The target was large ribosomal subunit protein bL21 from Candidatus Kuenenbacteria bacterium.

Target sequence: MSKIAVVRTGGKQYVVKEKDTIKAEKLNLNVGDKLDLEVLMLGEEDGSKVEVGQPVLSTKSKAKVVEQGRAKKIRVVHYKNKTRQHKVYGHRQPFTKLEIESLG

Starting nanobody (VHH), numbered sequentially along the chain: QVQLQESGGGLVQPGGSLRLSCIASGRTLDNYFVGWFRQVPGKERTFVSGIFWRSGSTYYVNSVKGRFTISRDRAKNTVYLQMNSLKPEDTAVYYCAAVRAGSTKPYWGQGTQVTVSS

Here is the predicted structure of the unmutated complex.
């Protein structure tokens, strides 16, 4: 049966199934490393059984680091007519891409 | 016990909008997760969107992100699902469900039909 979970890492939360990937805040881990994620909700996708944490469940989701990287630079693209444009130069948010191996 | 009642379904053209309501009675939803699920005849019910009542944190499956918005009105003990840019594949019976923290048993509404047809 297909399960879903709400997992938390880096102060952010993600709805996931097994084998999903998420881009999380940078973690100091190597590609191939594994980690546990907090689980806030775990249930069957059809809603027949759903567990909700207070605020977290005792079970952990398992994930593997599949990529370490940086987000693309933010860029303002505008056809110029001498208007002022705010450009966000050089900012690239670091991220860690995780593959969900188990939900809990 | 929590009783849930959905409303707001109907027939719309592709690209149209509907707003579903899920009114809860019996108790407040303070420590509940409230979710919308949908079911196409002959298929299993699937999760669409959810909200943790206390925190207000919201969640969406990928197929509805950017088109659907879940929200709550604490004074009315009600959860809403605003559905924009509707597609024929959104046609289903939509159910709301509420699950109390510390429990595994959902309370379900009766469902409301949404039909998106050209």
């Amino acid at each position: 049966m297909s399960k879903i979970a709400v997992v938390r890492t880096g102060g952010k939360q993600y709805v996931v199934k097994e084998k999903d990937t998420i881009k999380a805040e940078k973690l100091n881990l190597n590609v191939g490393d594994k980690l546990d994620l907090e689980v806030l909700m775990l249930g069957e996708e059809d809603g027949s059984k759903v567990e909700v944490g207070q605020p977290v469940l005792s079970t952990k989701s398992k994930a593997k680091v599949v990529e370490q990287g940086r987000a693309k630079k933010i860029r303002v693209v505008h056809y110029k007519n001498k208007t002022r444009q705010h450009k966000v130069y050089g900012h690239r948010q670091p991220f860690t891409k995780l593959e969900i191996e188990s939900l809990g | 016990q929590v009783q849930l009642q959905e409303s707001g379904g109907g027939l719309v053209q592709p690209g149209g909008s509907l707003r579903l309501s899920c009114i809860a009675s019996g108790r407040t939803l303070d420590n509940y997760f409230v979710g919308w699920f949908r079911q196409v005849p002959g298929k299993e019910r699937t999760f669409v969107s959810g909200i943790f009542w206390r925190s207000g944190s919201t969640y969406y499956v990928n197929s509805v992100k950017g088109r659907f918005t879940i929200s709550r009105d604490r004074a009315k003990n009600t959860v809403y699902l605003q559905m924009n840019s509707l597609k024929p594949e959104d046609t289903a019976v939509y159910y709301c469900a509420a699950v109390r923290a510390g429990s595994t048993k959902p309370y379900w509404g009766q469902g409301t039909q949404v039909t998106v047809s050209s």

All structures and outcomes reflect computational predictions of the interface, not laboratory measurements.

## Mutant 1: S57Y/S103G

The mutations S57Y/S103G replaced two binder serines: Ser57 in CDR2, which grazed target Gln13, and Ser103 in CDR3, which lay loosely beside target Val50, Glu51 and Val52. This mutant was predicted to outperform the starting design in binding the target, and both mutations were kept. Tyr57 packed against target Gln13 and Leu40, while Gly103 formed a backbone hydrogen bond with target Val52. Binder Thr104 exchanged its backbone bond to target Val50 for a packing contact. The added aromatic surface and the closer backbone approach may both have helped, but their effects were not separated.

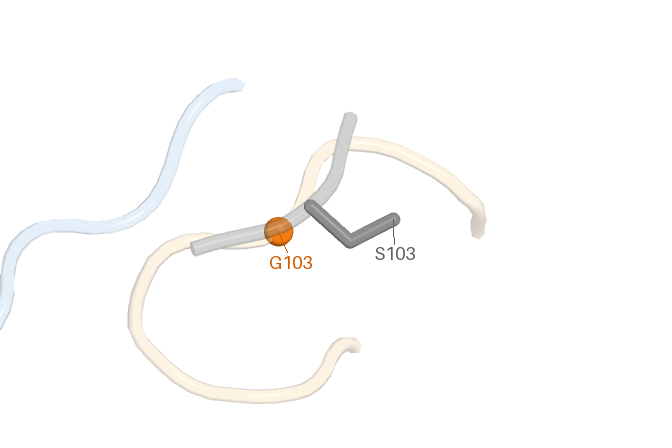
The S103G site, with no target residue near enough to draw; close-ups show the old side chain in gray, the new one in orange and target residues in blue. The close-ups each come from a single predicted structure, whose polar contacts are dashed; the description keeps to bonds found in a majority of the models.

## Mutant 2: V99A

V99A shortened a CDR3 side chain that rested on target Val50 and Val52. The modelled complex appeared less stable than that of the best design so far, and Val99 was retained. Alanine reached only Val50, and the bond between binder Gly103 and target Val52 was lost. The smaller residue probably left this hydrophobic patch underfilled.

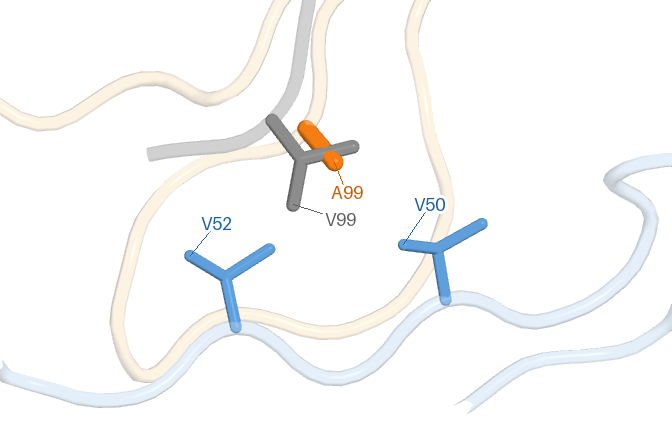
V99A beside target Val50 and Val52.

## Mutant 3: G102S

G102S added a side chain to a CDR3 glycine whose backbone was hydrogen-bonded to that of target Val52. Predicted recognition of the target was far poorer, and the mutation was discarded. The binder could not be placed reliably, leaving no contacts to interpret. One possibility is that the loop relied on a backbone conformation most accessible to glycine.

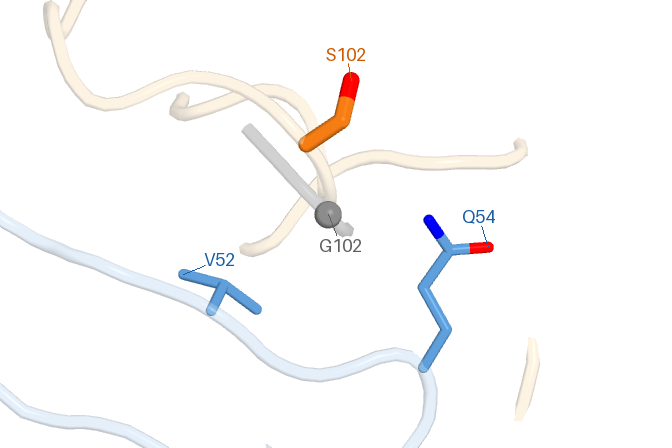
G102S with target Val52 and Gln54.

## Mutant 4: R100W/T104Y

R100W/T104Y put two aromatic residues into CDR3, where Arg100 had only brushed target Val52 and Thr104 had packed against target Val50 and Glu51. This binder was predicted to bind more weakly than the best design so far, and neither mutation was kept. Trp100 remained peripheral, while Tyr104 made a backbone bond to Val50 but lost the threonine's packing. The extra bulk apparently added no useful contact surface, although neither change could be blamed alone.

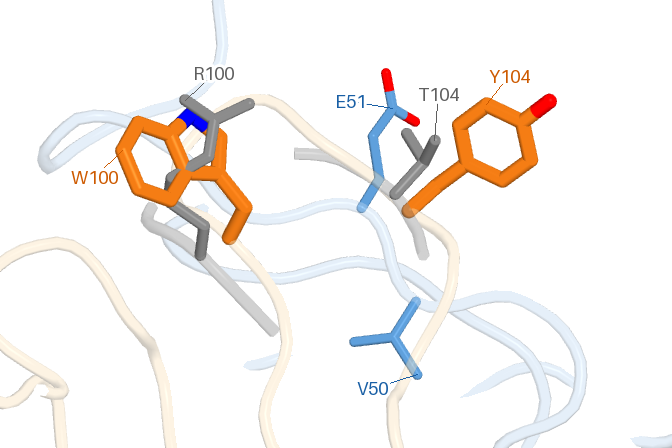
R100W/T104Y with target Val50 and Glu51.

## Mutant 5: A101Y/T104N

A101Y/T104N altered binder Ala101, which had a backbone hydrogen bond to target Gln54, and Thr104, which lay against target Val50 and Glu51. Computed affinity roughly matched that of the best design so far, and the pair was not carried forward. Both new residues made only glancing contacts, and binder Tyr57 left target Leu40. These losses did not explain the level outcome.

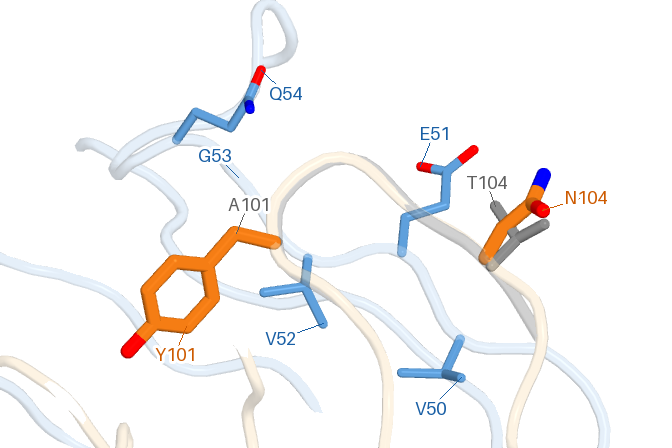
A101Y/T104N along the target segment from Val50 to Gln54.

## Mutant 6: P106V

P106V replaced a CDR3 proline in contact with target Val50. The mutant was predicted to bind about as well as the best design so far, and Pro106 stayed. Valine preserved the contact, although binder Tyr57 and Thr104 lost their packing against target Leu40 and Val50, respectively. Either compact nonpolar residue seemed adequate here.

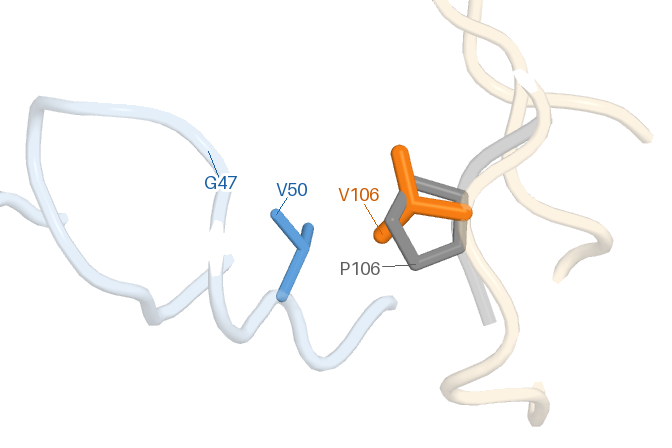
P106V near target Gly47 and Val50.

## Mutant 7: Y59F

Y59F removed the hydroxyl from a CDR2 tyrosine lying against target Val6, Gln13 and Val15. The modelled complex appeared more stable, and this mutant became the best design so far. Phe59 kept those contacts and added target Leu40, while binder Tyr57 gained packing against target Arg8. This largely hydrophobic surface probably suited a side chain without a polar tip.

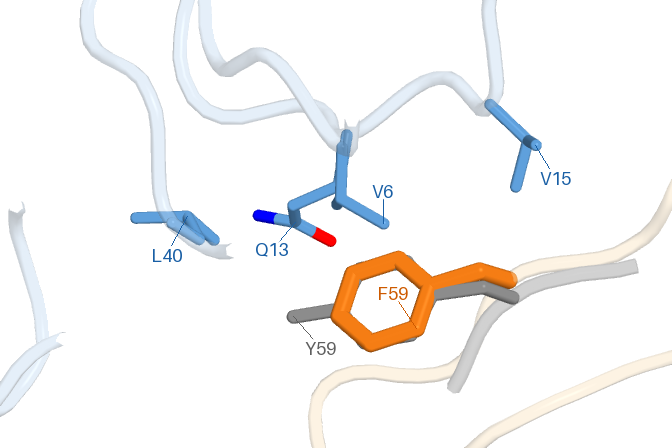
Y59F among target Val6, Gln13, Val15 and Leu40.

## Mutant 8: Y57Q

Y57Q replaced the binder tyrosine that hydrogen-bonded to target Arg8 and packed against Arg8, Gln13 and Leu40. Predicted recognition was poorer than for the best design so far, so Tyr57 remained. Glutamine retained only the Gln13 contact, suggesting that a flexible amide could not span the surface covered by the ring.

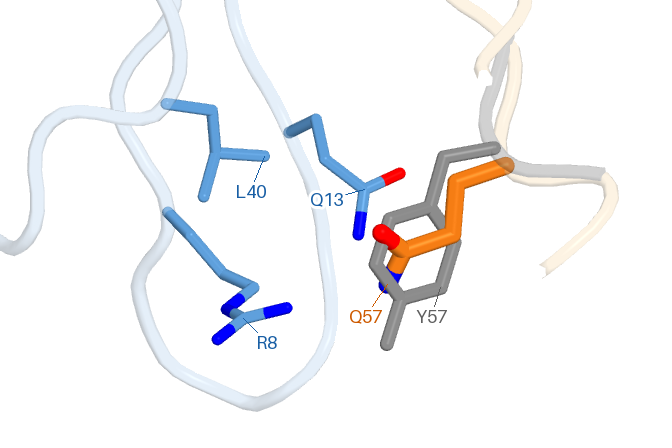
Y57Q with target Arg8, Gln13 and Leu40.

## Mutant 9: G103D

G103D placed an acidic side chain on binder Gly103, whose backbone paired with that of target Val52. Binding was predicted to be weaker than for the best design so far, and the mutation was dropped. Asp103 lost this bond, and neighbouring Gly102 lost its own to target Val52 and Gly53. New contacts from binder Thr104 to target Lys49 and Val50 apparently did not compensate for the disrupted pairing.

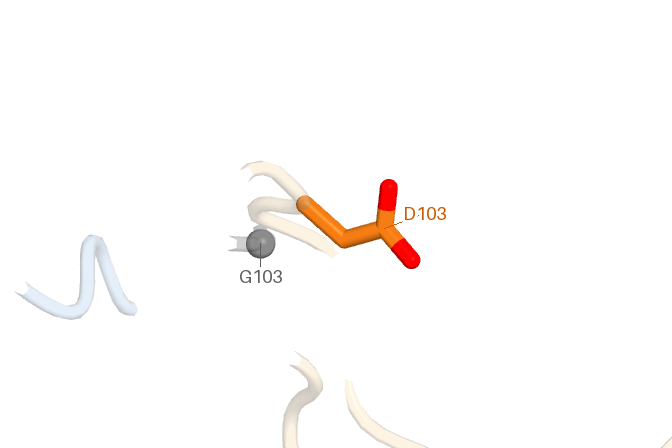
The G103D site, with no target residue close enough to be shown.

## Mutant 10: G103R

G103R gave the same binder glycine, paired with target Val52, a long basic side chain. Computed affinity decreased relative to the best design so far, and Gly103 was retained. The same backbone bonds disappeared as with aspartate. Since opposite charges behaved alike, and the original serine also lacked the Val52 bond, the likely obstacle was having a side chain here at all.

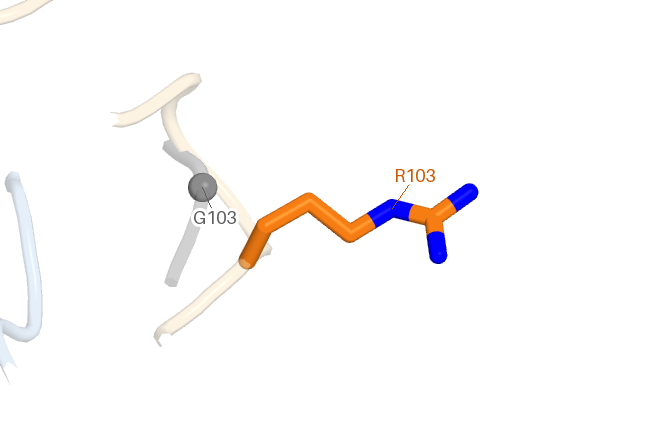
The G103R site, with no target residue within drawing distance.

## Mutant 11: T104V

T104V swapped a hydroxyl for a methyl group in the CDR3 residue touching target Val50 and Glu51. The modelled complex appeared less stable than that of the best design so far, and Thr104 stayed. Valine packed only against Glu51, and both the bond from binder Gly102 to target Gly53 and the packing of binder Tyr57 against target Arg8 were lost. A small polar residue may help to position the loop, which would fit the tolerance of asparagine in A101Y/T104N.

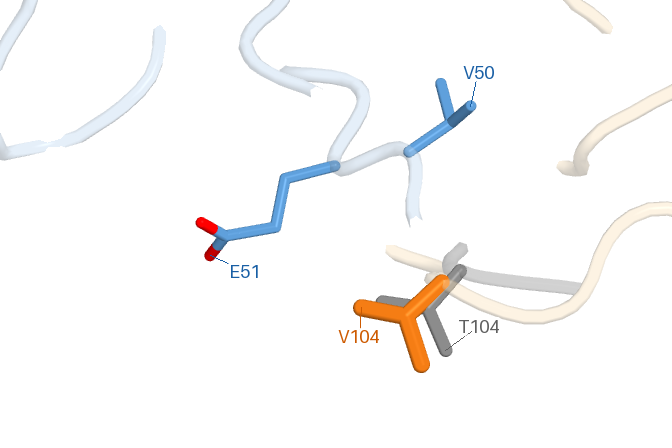
T104V beside target Val50 and Glu51.

## Mutant 12: F52K/Y57H

F52K/Y57H changed two CDR2 aromatics: Phe52, which covered target Leu40 and Val52, and Tyr57, which engaged target Arg8, Gln13 and Leu40. Predicted recognition was far poorer than for the best design so far, and both mutations were discarded. No dependable binding arrangement emerged. A lysine charge against hydrophobic residues was plausibly costly, but the smaller ring at position 57 may also have contributed.

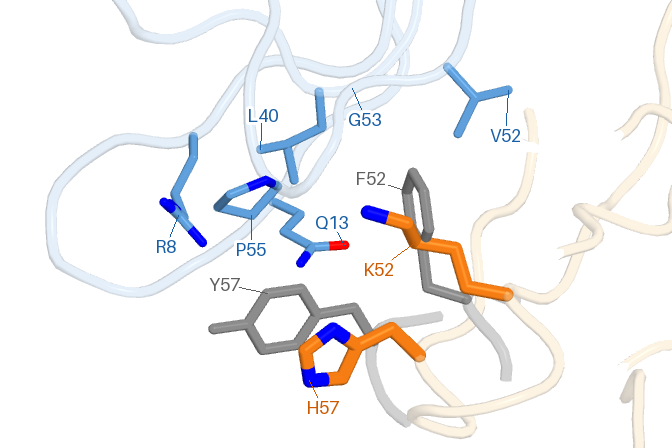
F52K/Y57H with target Arg8, Gln13, Leu40, Val52, Gly53 and Pro55.

## Mutant 13: F59W

F59W enlarged the binder ring seated among target Val6, Gln13, Val15 and Leu40. This mutant was expected to bind more weakly than the best design so far and was not adopted. Tryptophan kept both valine contacts but lost Gln13 and Leu40, probably because the larger indole fitted the site less closely.

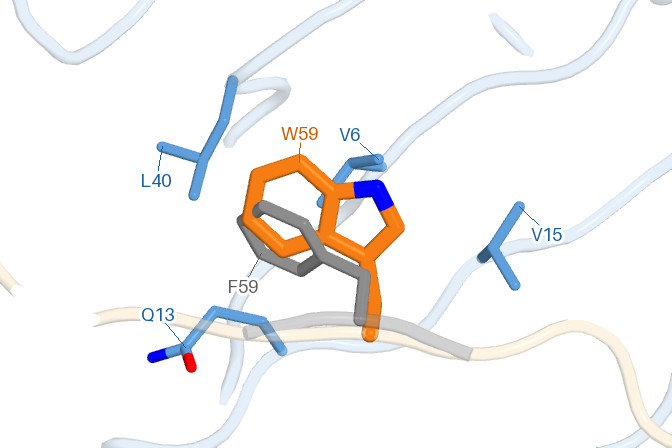
F59W among target Val6, Gln13, Val15 and Leu40.

## Mutant 14: S55E

S55E lengthened a CDR2 residue that had no consistent contact with the target. Computed affinity increased, making this the best design so far. Glu55 packed against target Pro55, as did binder Phe52 and Tyr57, although Tyr57 gave up target Leu40. No salt bridge appeared, so the gain more likely came from packing around the proline than from the charge.

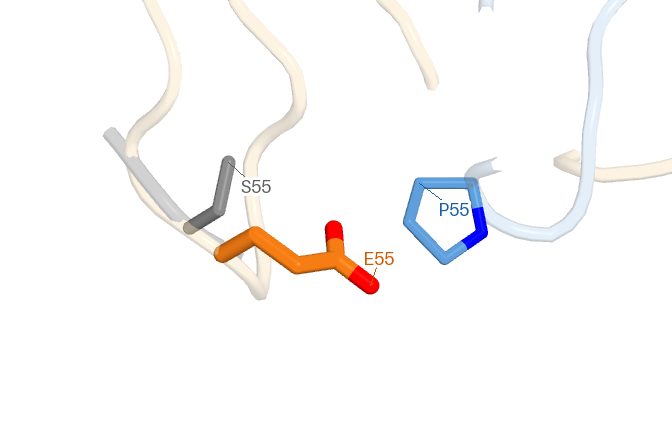
S55E next to target Pro55.

## Mutant 15: G102F

G102F introduced a ring at the CDR3 glycine whose backbone bonded to target Val52 and Gly53. The mutant was predicted to underperform the best design so far, and Gly102 was kept. Phe102 retained the Val52 bond and packed against target Gly53, Gln54 and Leu57, but its bond to Gly53 was lost, as was that from binder Gly103 to Val52. Backbone pairing seemed to matter more than added surface. Size alone could not explain this position, since serine had been more damaging in an earlier background.

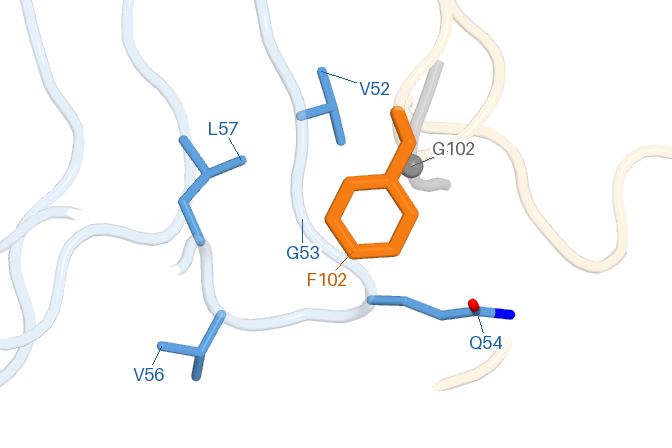
G102F with target Val52, Gly53, Gln54, Val56 and Leu57.

## Mutant 16: Y57Q alongside Glu55

Y57Q recurred in the binder containing Glu55, where Tyr57 hydrogen-bonded to target Arg8 and lay against target Gln13 and Pro55. The modelled complex appeared less stable than that of the best design so far, and the tyrosine again remained. Gln57 merely skimmed target Arg8, Gln13 and Leu40, supporting a role for the broad ring in both backgrounds.

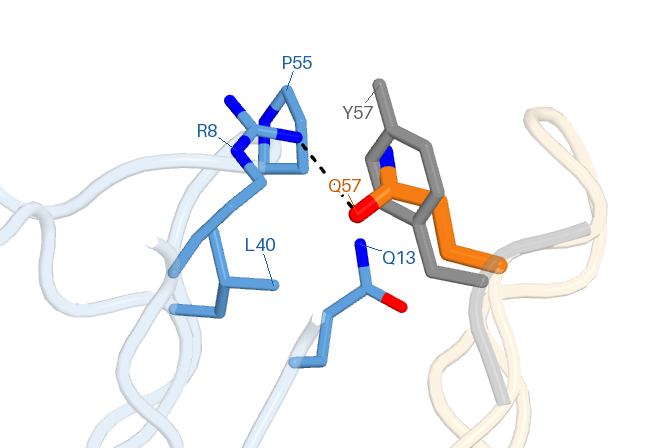
Y57Q with target Arg8, Gln13, Leu40 and Pro55.

## Mutant 17: V99L

V99L extended the binder side chain resting on target Val50 and Val52. Predicted recognition was far poorer than for the best design so far, and Val99 was retained. Leucine still touched both valines, but the backbone bonds from binder Gly102 to target Gly53 and from binder Gly103 to target Val52 disappeared. It probably wedged the loop away from the target. Together with V99A, this suggested a narrow size preference.

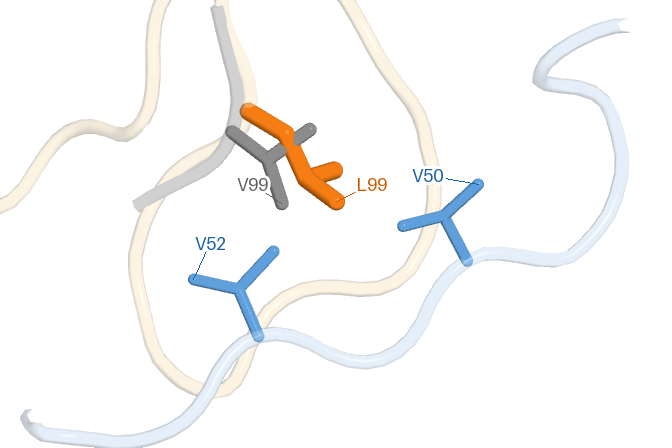
V99L beside target Val50 and Val52.

## Mutant 18: F59M

F59M substituted a flexible nonpolar chain for the binder ring then contacting target Val6, Gln13 and Val15. This mutant was predicted to bind more strongly than the best design so far and was adopted. Met59 kept those contacts, binder Thr58 gained a backbone hydrogen bond to target Gln13, and binder Val61 reached target Val15, although binder Tyr57 lost its hydrogen bond to target Arg8. The slimmer methionine may have let its neighbours settle closer to the target.

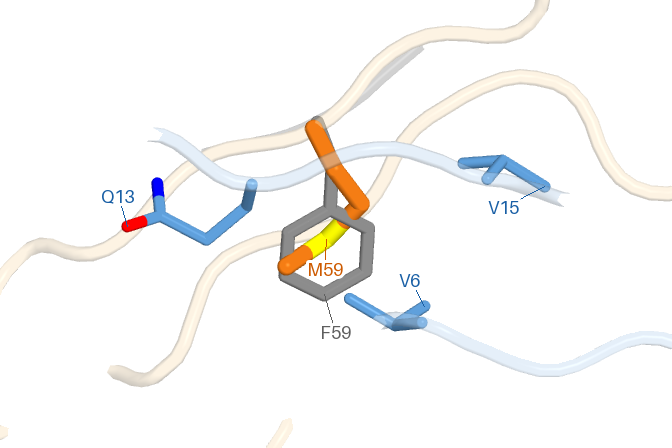
F59M among target Val6, Gln13 and Val15.

## The resulting design and the target's preferences

The best design overall carried S55E/S57Y/Y59M/S103G and was predicted to bind far better than the starting nanobody, with a confidently modelled interface.

Final sequence: QVQLQESGGGLVQPGGSLRLSCIASGRTLDNYFVGWFRQVPGKERTFVSGIFWREGYTMYVNSVKGRFTISRDRAKNTVYLQMNSLKPEDTAVYYCAAVRAGGTKPYWGQGTQVTVSS

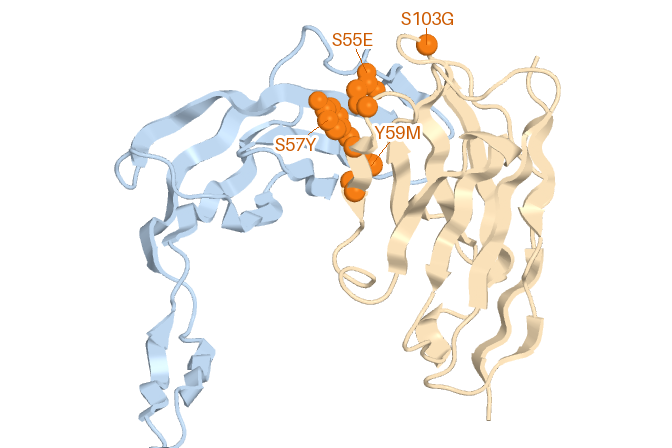
The whole final complex, with the target in pale blue, the binder in pale orange and side chains that differ from the start as orange spheres.

The predictions favored a CDR3 whose backbone paired closely with target Val52 and Gly53. This was best served by glycines at binder positions 102 and 103, valine at 99 against target Val50 and Val52, and a small polar residue such as threonine at 104. Positions 101 and 106 seemed more tolerant.

In CDR2, they favored a nonpolar residue at 59, preferably methionine, over target Val6, Gln13 and Val15, with binder Phe52, Glu55 and Tyr57 gathered around target Pro55. Binder Phe33 and framework residues including Phe37, Arg45, Phe47 and Trp108 also contacted the target, but were never varied.

The changes to avoid, by these predictions, were side chains at binder positions 102 or 103, a smaller or larger residue at 99, valine at 104, glutamine at 57 and tryptophan at 59, as well as the pairs R100W/T104Y and F52K/Y57H. Extra packing was not favored when it came at the expense of the backbone bonds made by the two CDR3 glycines.